# Designing a minibinder against CheD

The target is the probable chemoreceptor glutamine deamidase CheD from Seleniivibrio.

Target sequence: MLNQSESLYLKPGEMFYADSPMVVHTVLGSCVSITMFVRRLGIGMMSHCMLPSSTESVKRGEDIMRYVDCATLYMNKVILEAGADKRETEVKLFGGSNMFTGMNEEAGVGHRNVEAALAIIKKLGYTITSSDTGGQYTRKLYFSLDTGTVYLRKISRIQGM

Starting binder: MSELKIGDVKIIDLAIKELAEKAKKSGEIDVIYRYKLKDGVIVEVKAYKDKDGEVRAYVKFVS

A model of the two together, with the target as the first chain:
Amino acid sequence: MLNQSESLYLKPGEMFYADSPMVVHTVLGSCVSITMFVRRLGIGMMSHCMLPSSTESVKRGEDIMRYVDCATLYMNKVILEAGADKRETEVKLFGGSNMFTGMNEEAGVGHRNVEAALAIIKKLGYTITSSDTGGQYTRKLYFSLDTGTVYLRKISRIQGM
Amino acid sequence: MSELKIGDVKIIDLAIKELAEKAKKSGEIDVIYRYKLKDGVIVEVKAYKDKDGEVRAYVKFVS
Repeated sequence: MLNQSESLYLKPGEMFYADSPMVVHTVLGSCVSITMFVRRLGIGMMSHCMLPSSTESVKRGEDIMRYVDCATLYMNKVILEAGADKRETEVKLFGGSNMFTGMNEEAGVGHRNVEAALAIIKKLGYTITSSDTGGQYTRKLYFSLDTGTVYLRKISRIQGM
Repeated sequence: MSELKIGDVKIIDLAIKELAEKAKKSGEIDVIYRYKLKDGVIVEVKAYKDKDGEVRAYVKFVS
């Protein structure tokens, strides 16, 4: 039992899927996480993306789950093939902190990740049911597949080096 | 060779069910099914015990 808590952690560049009760957690700085939950089907998904678009890094080849656009397109494919309707799918968005003091927020990776997430979620026809993005925070998320609730703890960034 | 063509989600559902049943019979839950999809995405299916003691499985997509 104690050895199982770390197996529920979602690493950067991973995407999670389950059809049964559990809690998945992750930690975000400039990265973003998108959750999808379908109460009728009891299924949930969670991503952890580091970069906004695959076109910036496609030449690396294998890390498609690191990119907001690719991972979200994949989430959409999986949720629809599981039998979900887009209108019944609860979509939430978190993360995208500006992790460096003095940097133009719009030039930061965190801002660009949030922009990419908003764009792809809208393009796919989902409505975001809740979100918490931006600022200078470390965000700890706990996603409960029982209810679709995302428990959020924000930790203010300590003065950087 | 578990390369899959149609209904990637359907194969994930089958893998979840098969792993959960195998883990329940054997009592060993430290087993991972690993599948490689055509687009290079790796799917890992792993068993776990929930808080009620029921054996279940979850999926990670890794790249």

All structures and effects described here are computed rather than measured, and real binding may differ.

## The fourth strand and its surroundings

Round 1 puts lysine in place of Tyr58, a fourth-strand binder residue resting on target Leu8, Phe16 and Met22. Predicted affinity is lower, so the starting design remains the template, the best design so far. The variant has no reliable pose; a flexible, charged chain probably suits this hydrophobic patch less than a ring does.

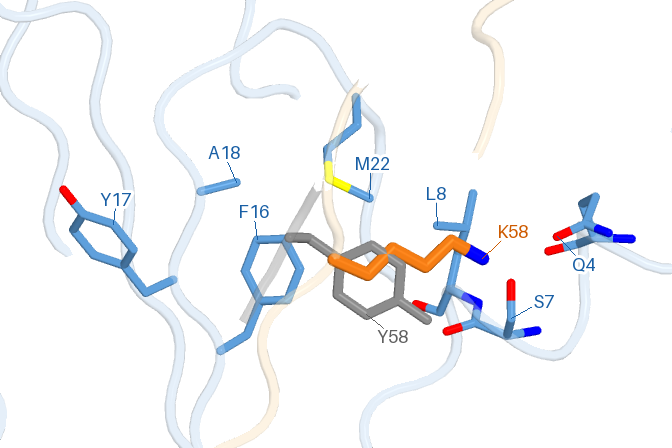
Lysine (orange) in place of Tyr58 (gray), overlaid on the template's pose near target Leu8, Phe16 and Met22 (blue). Only one of the repeated predictions is pictured each time, with dashes for its possible hydrogen bonds; the text goes by what most predictions agree on, which may be fewer bonds.

Round 2 tries arginine in place of Phe61, which shares a backbone hydrogen bond with target Met15 and nestles among target Met15, Met65, Tyr74 and Val78. This is expected to hurt. The binder cannot be placed with confidence, perhaps because burying a charge in that pocket is costly.

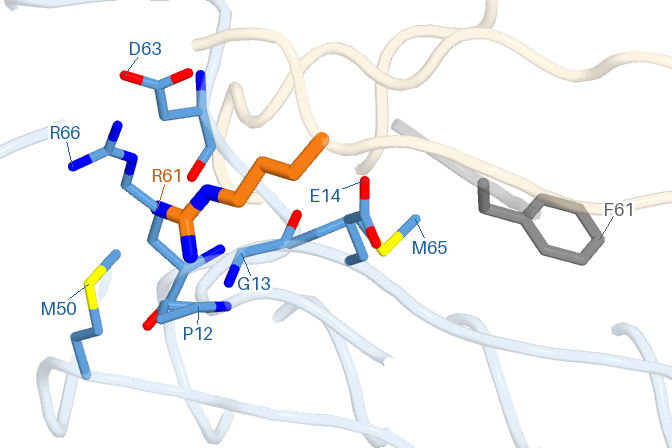
Arginine in place of Phe61, overlaid on the template's pose near target Glu14, Asp63 and Met65.

Round 3 combines aspartate in place of Val9, a loop residue touching target Glu81 and Ala82, with histidine in place of Tyr58 on the hydrophobic patch. The pair is expected to reduce affinity. No dependable pose emerges, and neither change can be blamed alone.

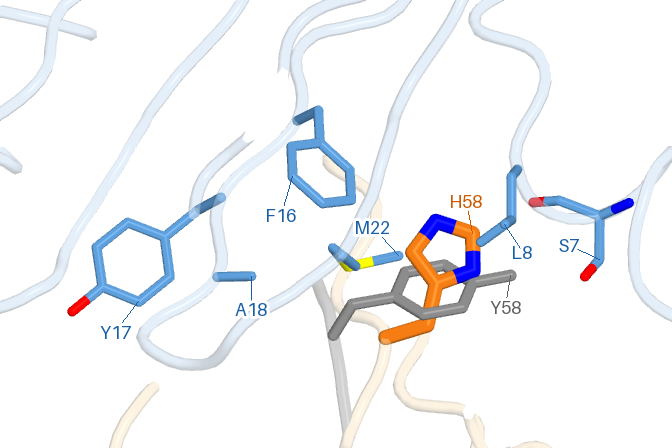
Histidine in place of Tyr58, overlaid on the template's pose near target Leu8, Phe16 and Met22.

Round 4 has leucine in place of Gly7, which grazes target Glu81 from a loop, and arginine in place of Tyr58 on the patch. Predicted affinity drops. The pose is uncertain, though a long, charged chain among hydrophobic residues may again contribute.

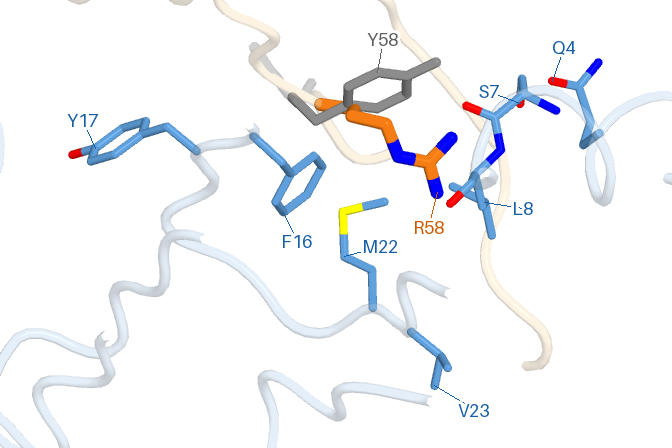
Arginine in place of Tyr58, overlaid on the template's pose near target Leu8, Phe16 and Met22.

Round 5 tests tyrosine in place of Phe61, in the pocket beside target Met15 and Met65. The change is expected to hurt. New contacts cannot be assigned, but the only addition is a hydroxyl, which the largely nonpolar pocket may accommodate poorly.

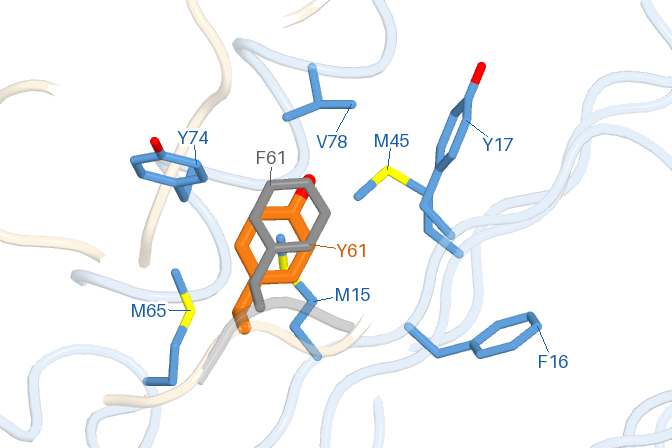
Tyrosine in place of Phe61, overlaid on the template's pose near target Met15, Met65 and Tyr74.

Round 6 puts isoleucine in place of Val43, a third-strand residue with no lasting target contact. This is expected to enhance affinity and joins the template. Ile43 also stays clear of the target, but binder Phe61 gains target Tyr17 and Met45 while leaving Val78, and binder Ser63 loses some contacts. The extra bulk may adjust how the neighboring strand sits.

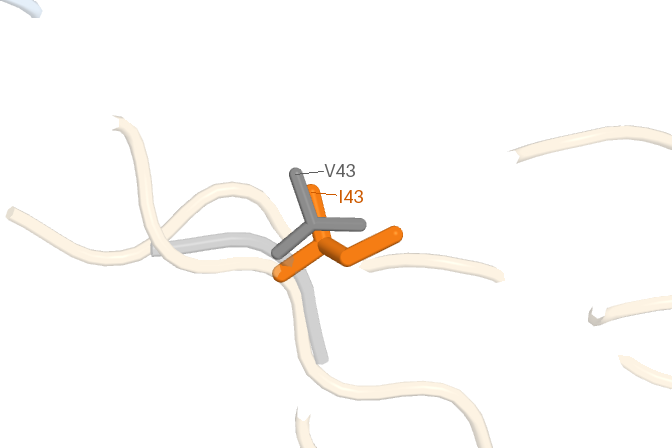
Isoleucine in place of Val43, with no target residue close enough to draw.

Round 7 brings serine in place of Lys10, a loop residue without steady target contact, and arginine in place of Lys60, which forms a salt bridge from the fourth strand to target Glu14. Predicted affinity is higher, and both are kept. Arg60 preserves the bridge, Ser10 brushes target Glu81, and binder Asp39 meets target Tyr74. Arginine's broad charged group may pair better with glutamate, but either change could be responsible.

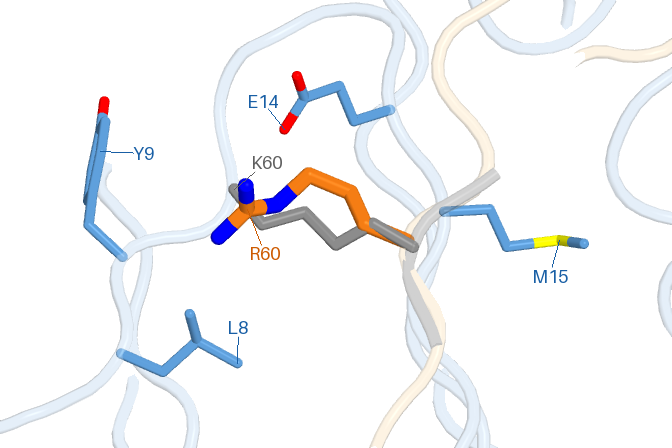
Arginine in place of Lys60, near target Tyr9 and Glu14.

Round 8 sets tyrosine in place of both the pocket residue Phe61 and the terminal Ser63, here hydrogen-bonded to the backbone of target Gly61. Predicted affinity is far lower. No trustworthy pose results; the hydroxyl may hinder pocket packing as in round 5, while the second tyrosine's share is unknown.

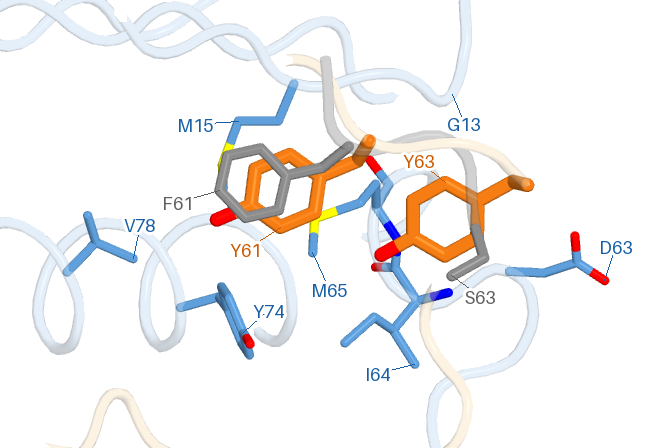
Tyrosines in place of Phe61 and Ser63, overlaid on the template's pose near target Met15, Asp63 and Met65.

## The first helix and the loop before it

Round 9 makes two loop changes: glutamine in place of Ile12, which lies against target Tyr17, and threonine in place of Ala15, which has no stable target partner. Together they are expected to help, and both carry forward. Gln12 lets go of the target, Thr15 meets target Glu81, and the binder's Ile16 and Lys17 reach target Val78 and Ala82, respectively. Binder Asp13 escapes the like charge of target Asp19, although binder Asp39 loses a salt bridge to target Lys77. A better-seated helix may explain the gain.

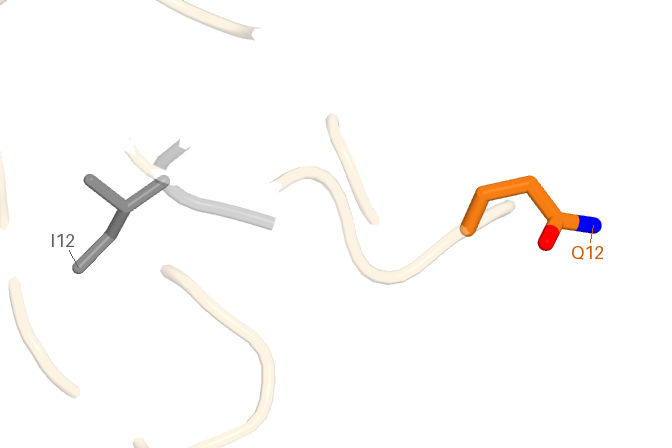
Glutamine in place of Ile12, with the old binder overlaid on the new pose and no target residue nearby.

Round 10 tries arginine in place of Lys22, a helix residue that does not engage the target. Predicted affinity is about the same, and the template stands. Binder Val41 picks up target Ile64, but Arg22 finds no partner, which probably explains the indifference.

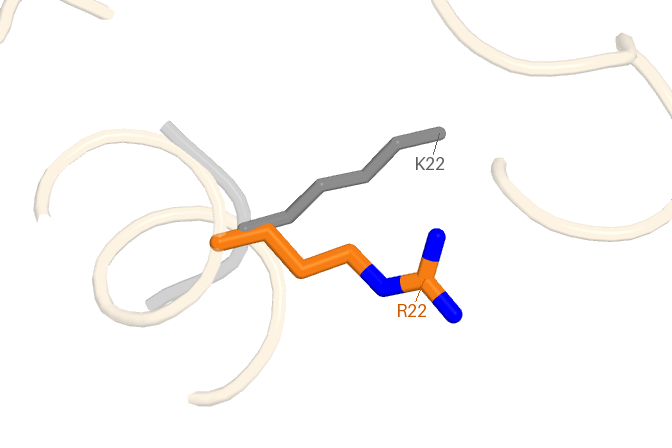
Arginine in place of Lys22, with no target residue in range.

Round 11 places tyrosine in place of Thr15, the loop's contact with target Glu81. This is expected to reduce affinity sharply. Tyr15 holds no steady contact, binder Ile16 leaves target Tyr17 and Val78, and binder Lys17 loses its hydrogen bond to target Ala82. Despite contacts gained elsewhere, the large ring seems to unseat the helix.

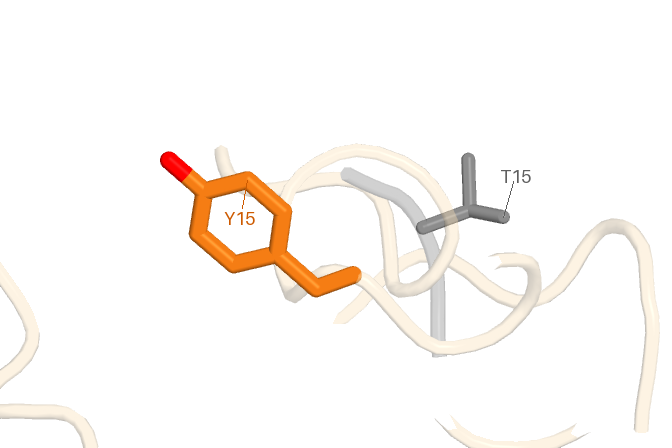
Tyrosine in place of Thr15, with the old binder overlaid on the new pose and no target residue nearby.

## The paired strands and the periphery

Round 12 uses phenylalanine in place of both Tyr58, on the hydrophobic patch, and Val59, which touches target Tyr17 and pairs with its backbone. Predicted affinity falls steeply. Phe59 retains those contacts, but Phe58 misses target Ala18, and the helix loses packing against target Ala82 and a salt bridge to target Asp19. Added bulk at position 59 might displace the helix, though the changes are not separated.

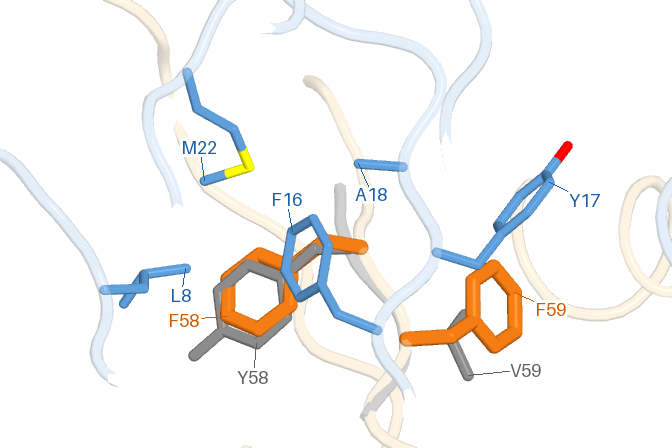
Phenylalanines in place of Tyr58 and Val59, near target Phe16, Tyr17 and Met22.

Round 13 pairs lysine in place of Ala57, whose backbone hydrogen-bonds to target Ser20, with tyrosine in place of Phe61 in the pocket. The combination is expected to hurt badly. Lys57 forms a salt bridge with target Asp19, but Tyr61 trades target Phe16, Tyr17 and Met45 for Val78, and binder Lys17 leaves target Ala82. The new bridge apparently cannot offset the disturbed packing.

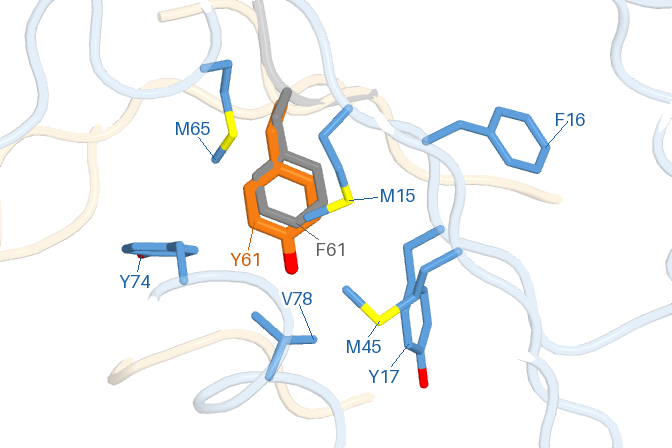
Tyrosine in place of Phe61, among target Met15, Met45, Tyr74 and Val78.

Round 14 tests aspartate in place of Val9 alone, at a loop position that by now lacks steady target contact. It is expected to enhance affinity and enters the template. Asp9 makes no lasting contact either, so the contacts do not explain this result.

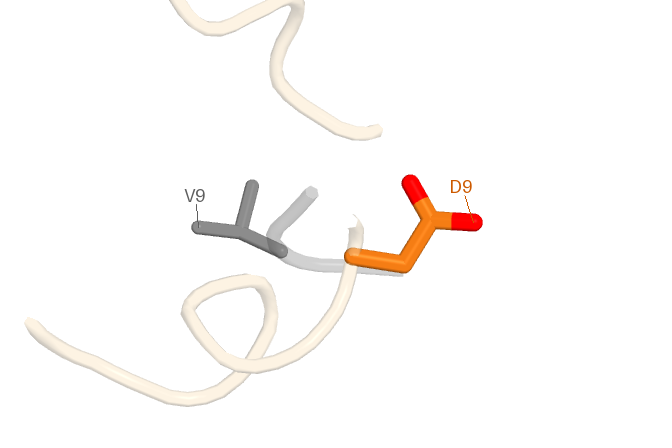
Aspartate in place of Val9, with no target residue close enough to draw.

Round 15 puts tyrosine in place of both Lys24, the helix's salt-bridge partner for target Asp19, and Phe61 in the pocket. Predicted affinity is much lower. The bridge disappears, Tyr61 exchanges target Phe16 and Met45 for Val78, and packing around the helix's start is lost. Both changes plausibly contribute.

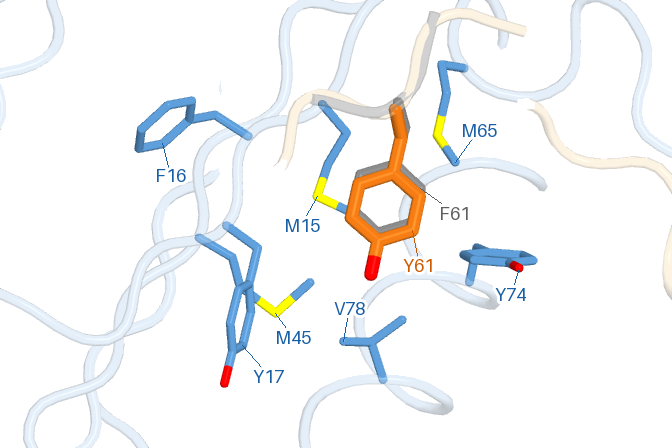
Tyrosine in place of Phe61, near target Phe16, Met45 and Val78.

Round 16 combines phenylalanine in place of Tyr58 on the patch with alanine in place of Phe61 in the pocket. These are expected to reduce affinity. Ala61 keeps the backbone hydrogen bond but cannot reach target Phe16, Met45 or Tyr74, while Phe58 loses target Ala18. An underfilled pocket is a likely factor.

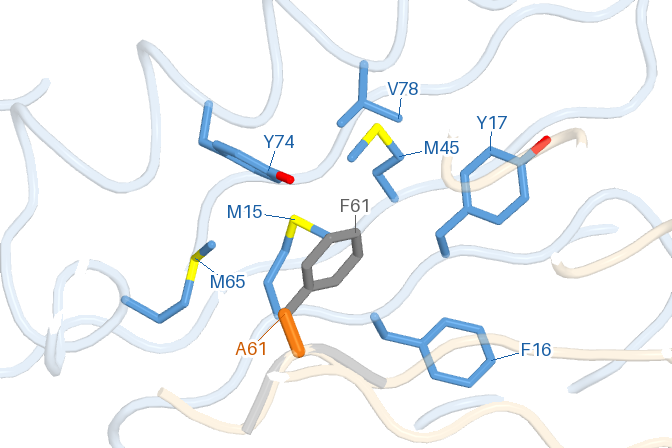
Alanine in place of Phe61, among target Met15, Met45, Met65 and Tyr74.

Round 17 isolates histidine in place of Tyr58, which covers target Leu8, Phe16, Ala18 and Met22. Predicted affinity is essentially unchanged, and the template keeps tyrosine. His58 touches the same residues, suggesting that a smaller flat ring can serve. Neither change from round 3 is expected to hurt singly in these later templates, so context appears to matter.

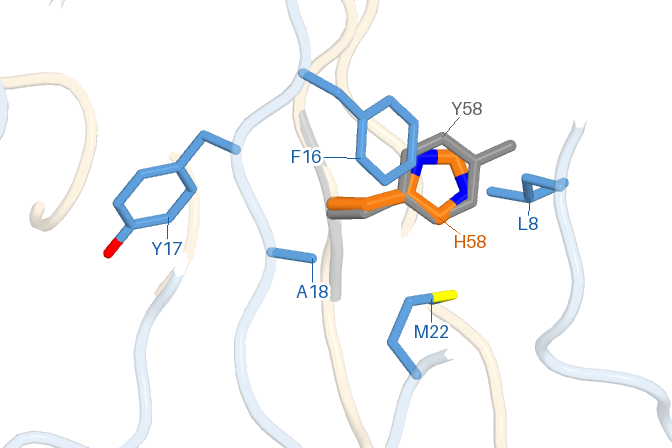
Histidine in place of Tyr58, near target Leu8, Phe16, Ala18 and Met22.

## Contacts around the target's Tyr74

Round 18 alters the third strand with threonine in place of Val41, which rests on target Met65 and Tyr74, and phenylalanine in place of Tyr48, which touches target Met22 and hydrogen-bonds to target Ser20 and the Pro21 backbone. The pair is expected to hurt. Thr41 only skims its partners, Phe48 keeps its packing without the hydrogen bonds, and binder Phe61 loses target Phe16 and Met45. Adding a hydroxyl at a nonpolar contact and removing a bonded one could each be costly.

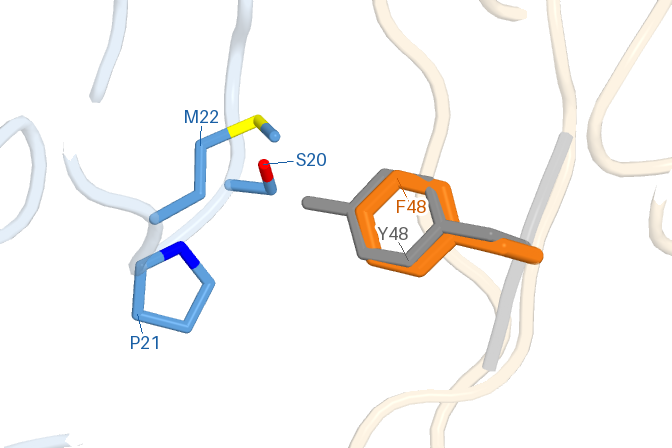
Phenylalanine in place of Tyr48, beside target Ser20, Pro21 and Met22.

Round 19 introduces leucine in place of Lys17, the helix's link to target Ala82, and proline in place of Leu37, a second-strand residue grazing target Tyr74. Predicted affinity is far lower. Leu17 contacts target Tyr17, Val78, Glu81 and Ala82 but lacks lysine's hydrogen bond. The binder's Pro37 and Asp39 lose target Tyr74, and its Val41 loses target Met65. Proline may distort the strand, although its effect is not isolated.

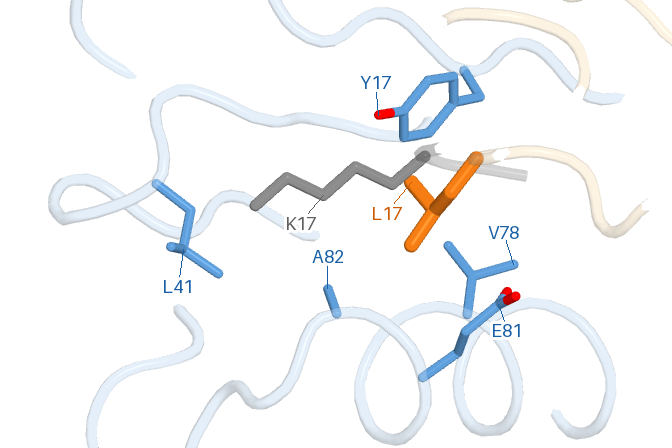
Leucine in place of Lys17, near target Tyr17, Val78, Glu81 and Ala82.

## The whole interface

The best design is the template from round 14: MSELKIGDDSIQDLTIKELAEKAKKSGEIDVIYRYKLKDGVIIEVKAYKDKDGEVRAYVRFVS

It carries Asp9, Ser10, Gln12, Thr15, Ile43 and Arg60. Its predicted affinity is far higher than the starting binder's, and its interface is modelled with confidence.

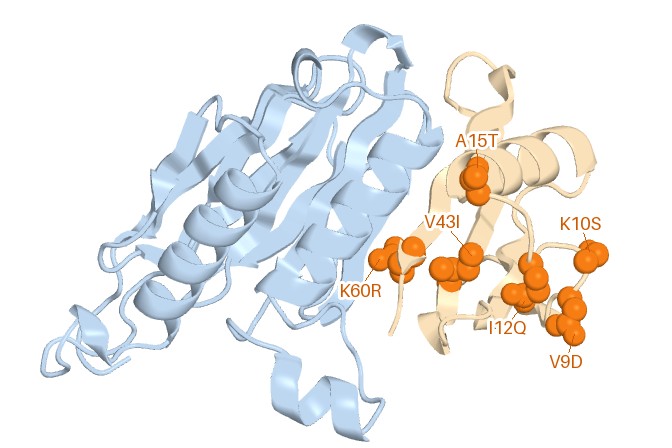
The final complex, with the target pale blue, the binder pale orange and the changed side chains as orange spheres.

The predictions favor a binder strand that pairs with the backbone of target Met15 and Tyr17 and presents two rings. Phenylalanine suits position 61, in the methionine-rich pocket, and tyrosine or, in the final template, histidine suits position 58, on the hydrophobic patch. Between them, the best design has a compact valine at 59 and a positive side chain at 60 facing target Glu14.

Around that strand, the favored binder keeps a nonpolar Val41 and a hydrogen-bonding Tyr48. Its small Thr15, hydrophobic Ile16 and hydrogen-bonding Lys17 meet the target's helix, while its Lys24 pairs with target Asp19. Several of these preferences rest on paired changes or contacts alone. Positions outside the interface, such as 9 and 43, can also raise predicted affinity.

The predictions disfavor tyrosine or arginine at 61, long charged chains at 58 and a bulky ring at 15. Less certainly, they argue against alanine at 61, extra bulk at 59 and proline in the second strand.